A binder for this site on the Arm DNA-binding domain-containing protein from Alistipes has to cover a strip of leucine and aromatic side chains while accommodating the acidic and basic residues around it. Burying nonpolar surface is generally favorable, but taking water away from a charged group is costly unless a partner replaces it.

The target sequence is: MRSTFKVLFYLKKDKHKVQPVVPVMGRITVNGTISQFSAKLSVPPHLWEVKGGRAKGKSLEADRINRYLDNIRIQIGKHYQSICDRDGYVSADKVKNAYLGFSKRYKLLLELCDEFCKEYKNRIDVDRTIHSLFRYQTLRRDLSLLSVRTIKSRIYPLWNWISLLQRSLPPI

The starting design, a 68-residue minibinder with two helices, is: NYKEEEEKAKSFLIQILGPLKQELFELKKELKDEGDKMSKKEKKSLKKMISILEKMIEVVEEMIEELD

All structures and all shifts in binding described here are computed, and none has been checked by experiment. Each variant is made from, and compared with, the best design so far, called the template.

E30D, in helix 1 of the binder, ranks level with the template. E30 forms a salt bridge with target R128 but lies near the like charge of target D127. The shorter aspartate only grazes R128 and leaves D127 behind, so lost attraction and relieved repulsion may cancel.

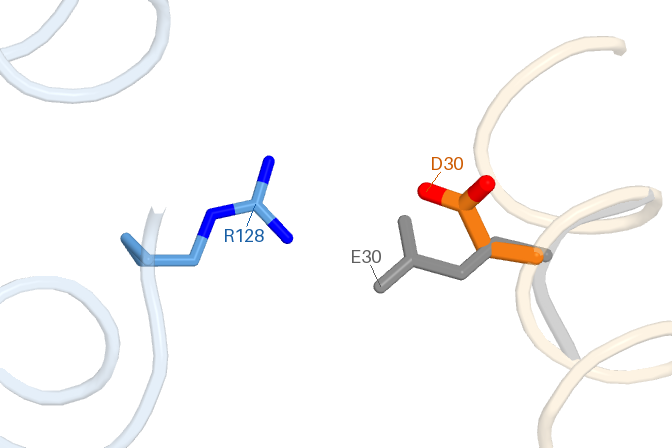
E30D is shown beside target R128, with the old side chain gray, the new one orange and target residues blue. Here and below, any dashes link polar atoms that lie close in one sampled model; the description keeps to bonds found in a majority of the models.

With S45I, in helix 2, predicted affinity is essentially unchanged. Serine hydrogen bonds to target E119 and R123, whereas isoleucine rests against target N122, R123 and V126 in a shifted pose. Packing appears to replace the polar contacts without net benefit, and serine stays.

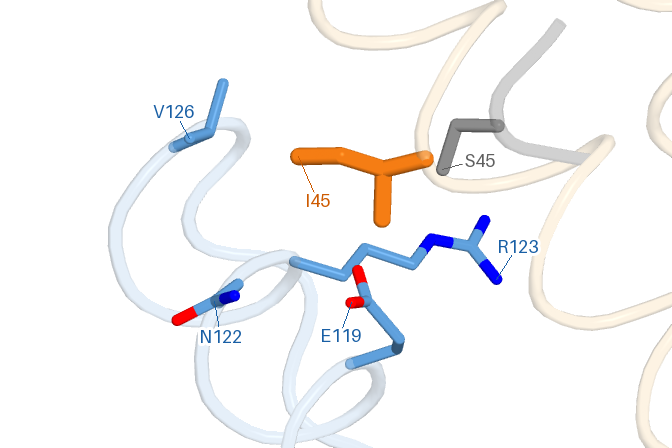
S45I is shown with target E119, N122, R123 and V126.

M56E, in the middle of helix 2, ranks lower. Glutamate touches the same target residues as methionine, L109, L112 and C113, so the likely cost is placing a charge on a nonpolar patch. The hydrogen bond from binder E23 to target Y136 also disappears.

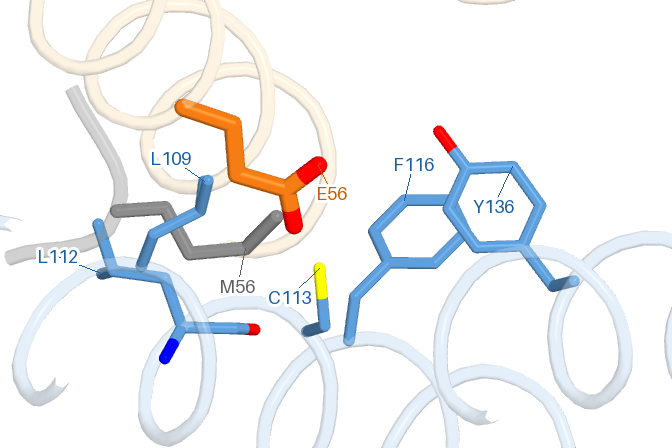
M56E is shown among target L109, L112, C113 and F116.

A9Q+F12M, both in helix 1, leaves the ranking about where it was. Binder position 9 moves from target L146 to F102, and position 12 exchanges target D142, L143 and L146 for W159. The whole pose shifts, and the effects of the two changes cannot be separated. The pair is not carried forward.

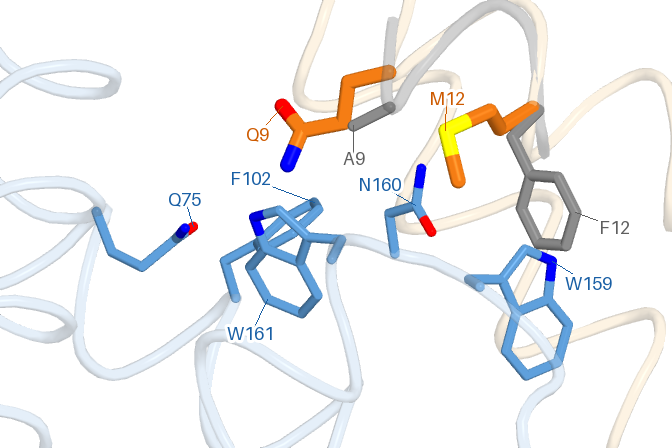
A9Q+F12M is shown with target Q75, F102 and W159.

For E23M, in helix 1, the modelled interaction is about as strong as before. Glutamate lies against target Y136 and hydrogen bonds to it. Methionine instead meets target F116 as the binder shifts, and this nonpolar contact may offset the lost bond.

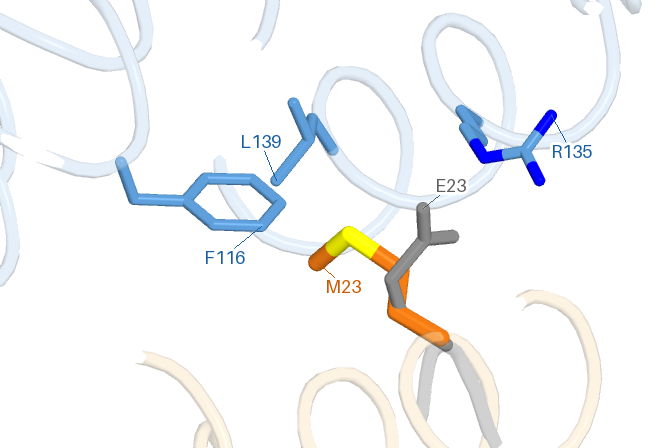
E23M is shown near target F116, R135 and L139.

E23F, at the same position, is inferior by the score. The ring gives up target Y136 for F116, R135 and L139, and in the shifted pose binder I16 loses target L139 while binder F12 loses target D142. Since methionine is tolerated, the bulky, rigid ring is a likelier cause than the missing hydrogen bond alone.

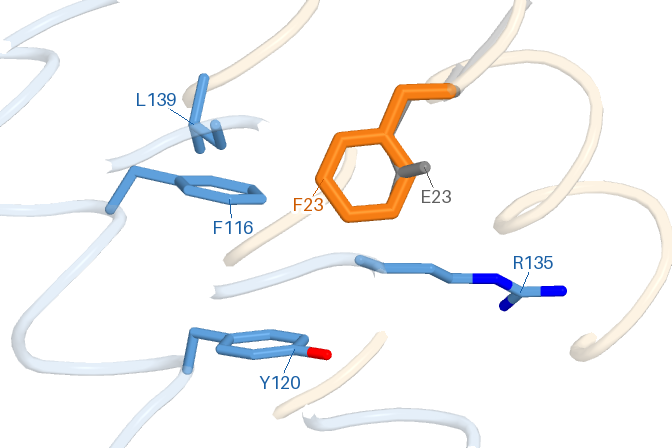
E23F is shown with target F116, Y120, R135 and L139.

E5K, near the start of helix 1, makes no appreciable difference to the ranking. Glutamate only brushes target R149, T150 and S153, while lysine lies along target T150 and I151. Tolerance of a charge reversal suggests that this position contributes little in the current template.

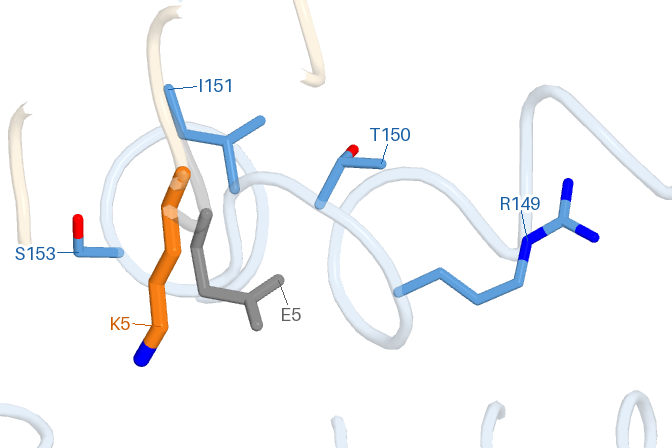
E5K is shown beside target R149, T150, I151 and S153.

Predicted affinity holds steady with E30D+E42K. This time binder D30 retains the salt bridge to target R128. In helix 2, K42 keeps the backbone hydrogen bond that E42 makes to target R123 and adds contact with target V126. The main polar links survive, and the starting design remains the template.

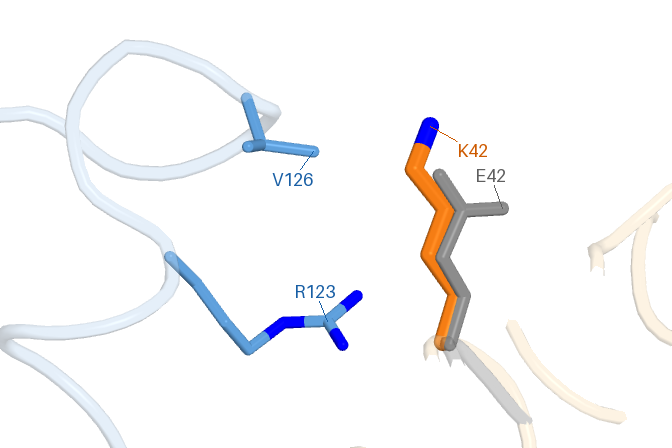
E42K is shown with target R123 and V126.

With M63A, late in helix 2, the modelled interaction gets weaker. Methionine fits among target F102, R105, Y106 and L109, whereas alanine scarcely reaches R105. The pose shifts and binder L67 loses target F102, suggesting that the long side chain anchors this end of the helix.

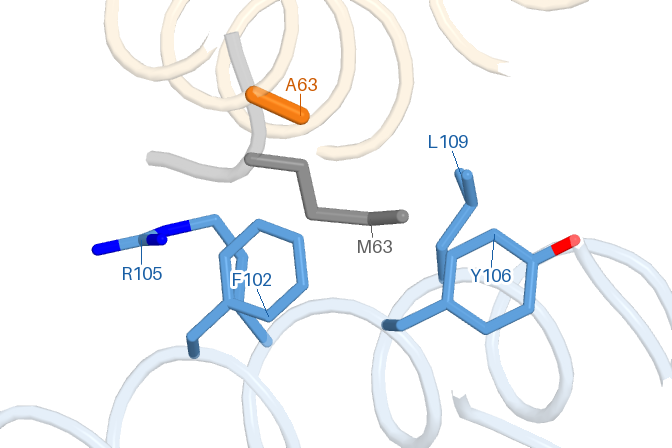
M63A is shown among target F102, R105, Y106 and L109.

E6R, in helix 1, ranks higher. Glutamate forms salt bridges with target K78 and R154. Arginine instead pairs with target D85, hydrogen bonds to the backbone of target Q81 and lies against target K78 and S82. Nearby, binder Y2 gains target F5 and G77, and binder K3 gains target Q81. The new charge pairing plausibly seats the start of the helix more closely, and this variant becomes the template.

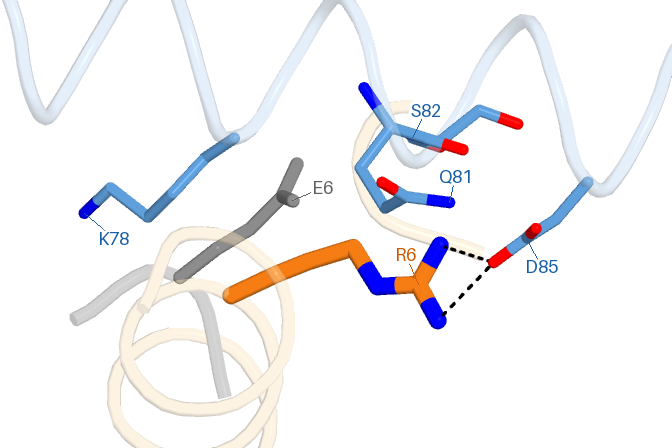
E6R is shown with target K78, Q81, S82 and D85.

Predicted affinity rises with E66L, near the end of helix 2. In the template, E66 touches target F102, forms a salt bridge with target R105 and makes backbone hydrogen bonds to target S82 and R86. Leucine trades the polar contacts for packing against target A98 and F102, and binder L67 gains target H79. A nonpolar side chain seems better suited beside the F102 ring. E66L joins E6R in the template.

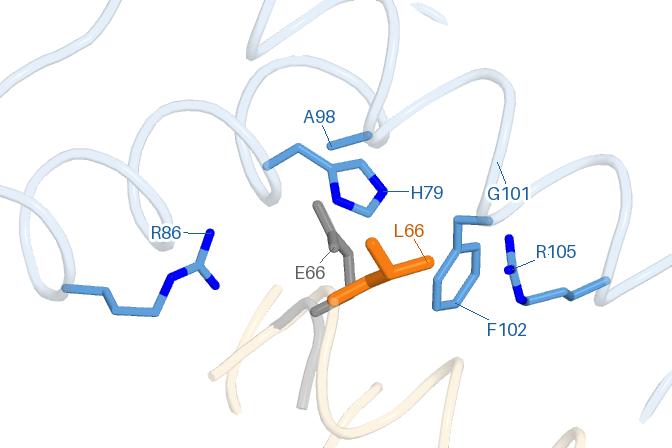
E66L is shown with target R86, A98, F102 and R105.

R6E, which restores the original residue, ranks lower. Glutamate still touches target K78 and S82, and even hydrogen bonds to S82, but the salt bridge with target D85 gives way to a close approach of like charges. This supports the inference that D85 sets the charge preference of binder position 6.

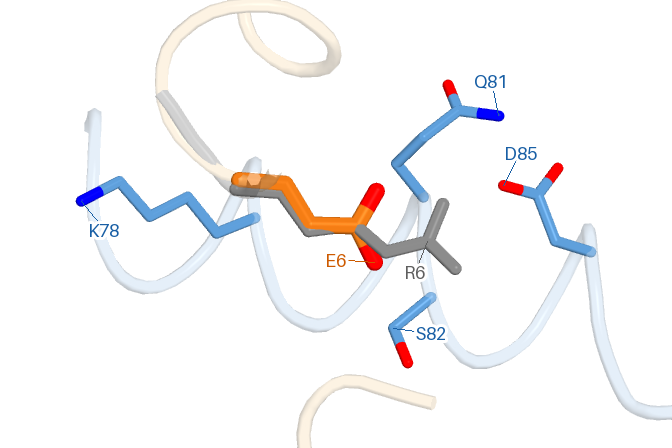
R6E is shown beside target K78, Q81, S82 and D85.

With M63E, predicted affinity falls. Glutamate keeps target F102 and forms a salt bridge with target R105, but lacks methionine's packing against target Y106 and L109. Binder E62 meanwhile loses its own bridge to R105, so the pairing is merely transferred. Together with the alanine result, this suggests that position 63 needs both reach and nonpolar character.

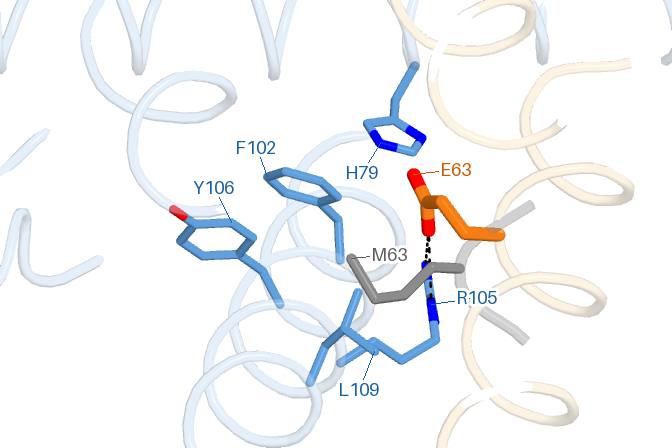
M63E is shown among target F102, R105, Y106 and L109.

Y2K+E30D is inferior to the template by the score. At the start of helix 1, tyrosine covers target F5, I74 and G77, of which lysine keeps only G77. Binder D30 preserves the salt bridge to target R128. Because E30D is neutral on the earlier template, loss of the ring is the likelier cause, although this pair does not isolate it.

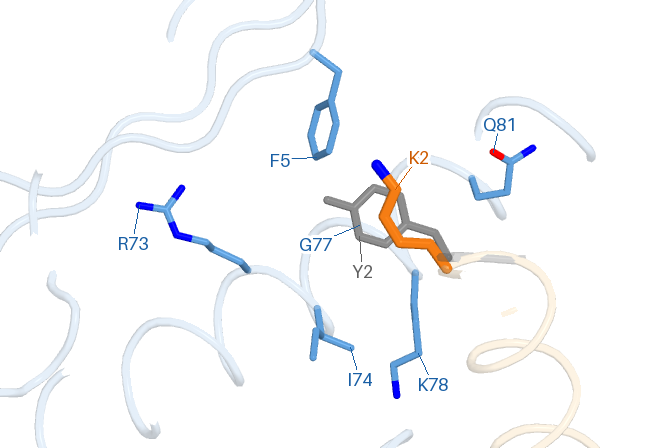
Y2K is shown with target F5, I74 and G77.

K8Q+L67V ranks on a par with the template. In helix 1, K8 hardly reaches target S153, while glutamine rests on target I155. At the end of helix 2, valine keeps leucine's contact with target F102 and its backbone hydrogen bond to target S82, but loses target H79. The changes may be individually minor or may offset each other, and neither is kept.

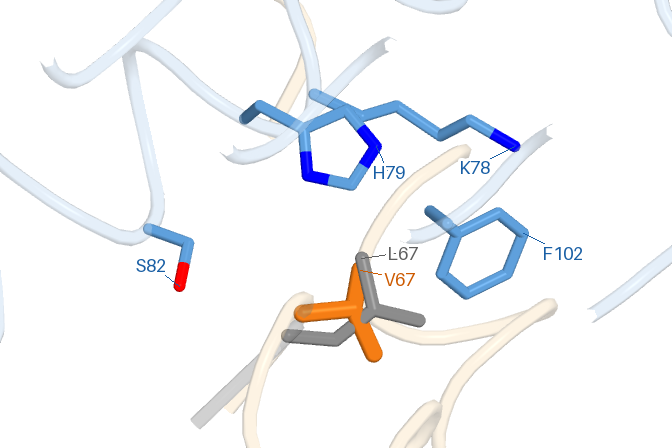
L67V is shown beside target K78, H79, S82 and F102.

The modelled interaction gets weaker with L67Y. Tyrosine stays on target F102 and hydrogen bonds to target Y106, but gives up leucine's links to target H79 and S82. On the other helix, binder Y2 loses target F5 and G77. The larger residue may disturb the seating of the neighboring helix ends by more than its new bond repays.

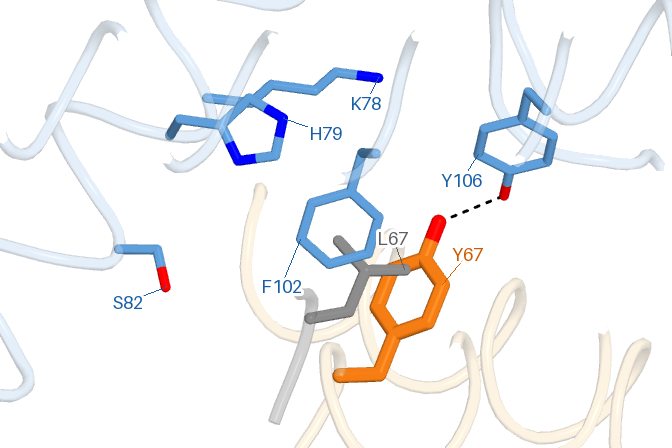
L67Y is shown with target H79, S82, F102 and Y106.

Y2D ranks lower. Like lysine, aspartate retains only target G77 and loses target F5 and I74, and binder E5 also leaves I74. Similar losses with opposite charges point to the missing aromatic surface as the common cause.

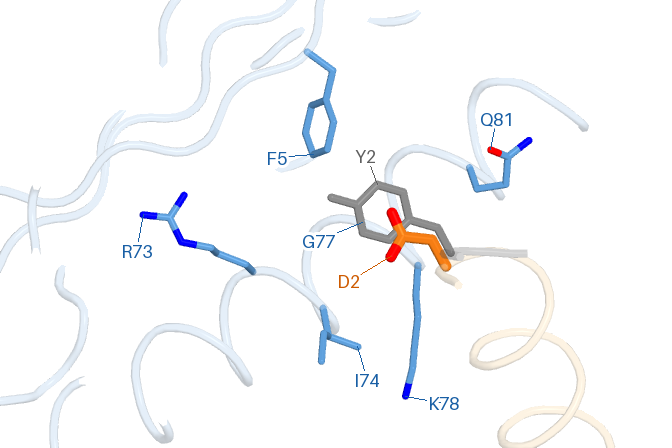
Y2D is shown near target F5, I74 and G77.

E42G, early in helix 2, has no clear effect on predicted affinity. The hydrogen bond to target R123 comes from the binder's backbone and persists with glycine, which probably explains why the side chain is dispensable. The template keeps glutamate.

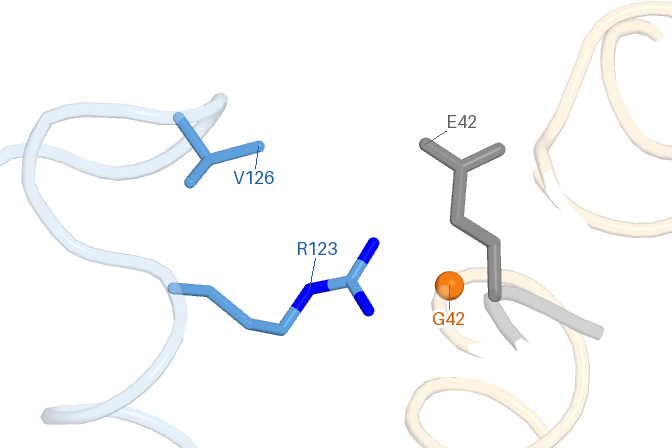
E42G is shown beside target R123 and V126.

A9Q+L27D, both in helix 1, is superior by the score. A9 only skims target K78 and L146, whereas glutamine packs against both and hydrogen bonds to target Q75, K78 and the L146 backbone. Binder position 27 exchanges contact with target F116 for salt bridges to target R128 and R167. Binder E23 takes up contact with F116, and binder E30 gains a bridge to target R123. Either change could account for the gain, since neither is tested alone, and both are carried forward.

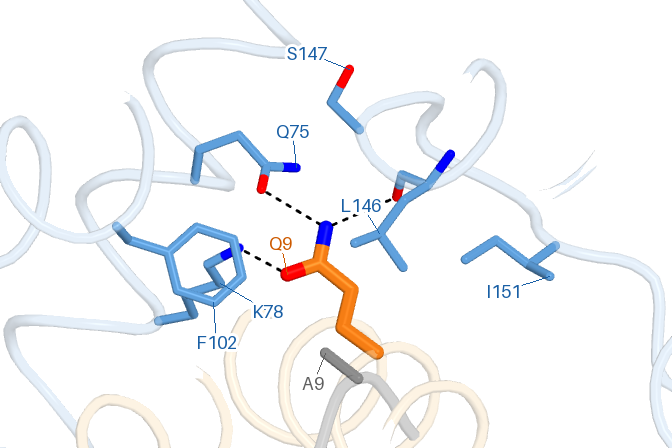
A9Q is shown with target Q75, K78 and L146.

The best design overall is E6R+A9Q+L27D+E66L. It ranks far higher than the starting design, and its interface is predicted with confidence.

Its sequence is: NYKEEREKQKSFLIQILGPLKQELFEDKKELKDEGDKMSKKEKKSLKKMISILEKMIEVVEEMIELLD

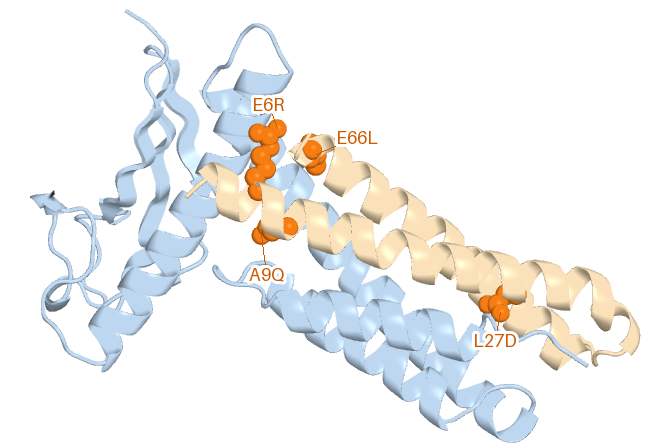
The final complex is shown with the target pale blue, the binder pale orange and the side chains that differ from the start as orange spheres.

The predictions favor a binder that lays a nonpolar helical face along target F102, Y106, L109, L112 and F116. Binder M56 and M63 are the best-supported anchors on that face, with M49, I52, L53 and V60 making contacts that no variant tests. Leucine is preferred to glutamate at binder position 66, and position 67 suits an aliphatic residue. On helix 1, the modelled interface favors tyrosine at position 2, against target F5 and I74, and arginine at position 6, opposite target D85. Glutamine at 9 and aspartate at 27 are favored as a pair, the first offering hydrogen bonds near target Q75 and K78 and the second an acid between target R128 and R167.

Binder positions 5, 30, 42 and 45 tolerate the changes tried there singly. The predictions disfavor acids at 6, 56 or 63, truncation of M63, charged replacements for Y2, and large aromatic rings at 23 or 67. On this target, a new salt bridge or hydrogen bond is not expected to help if it costs the packing of the nonpolar anchors.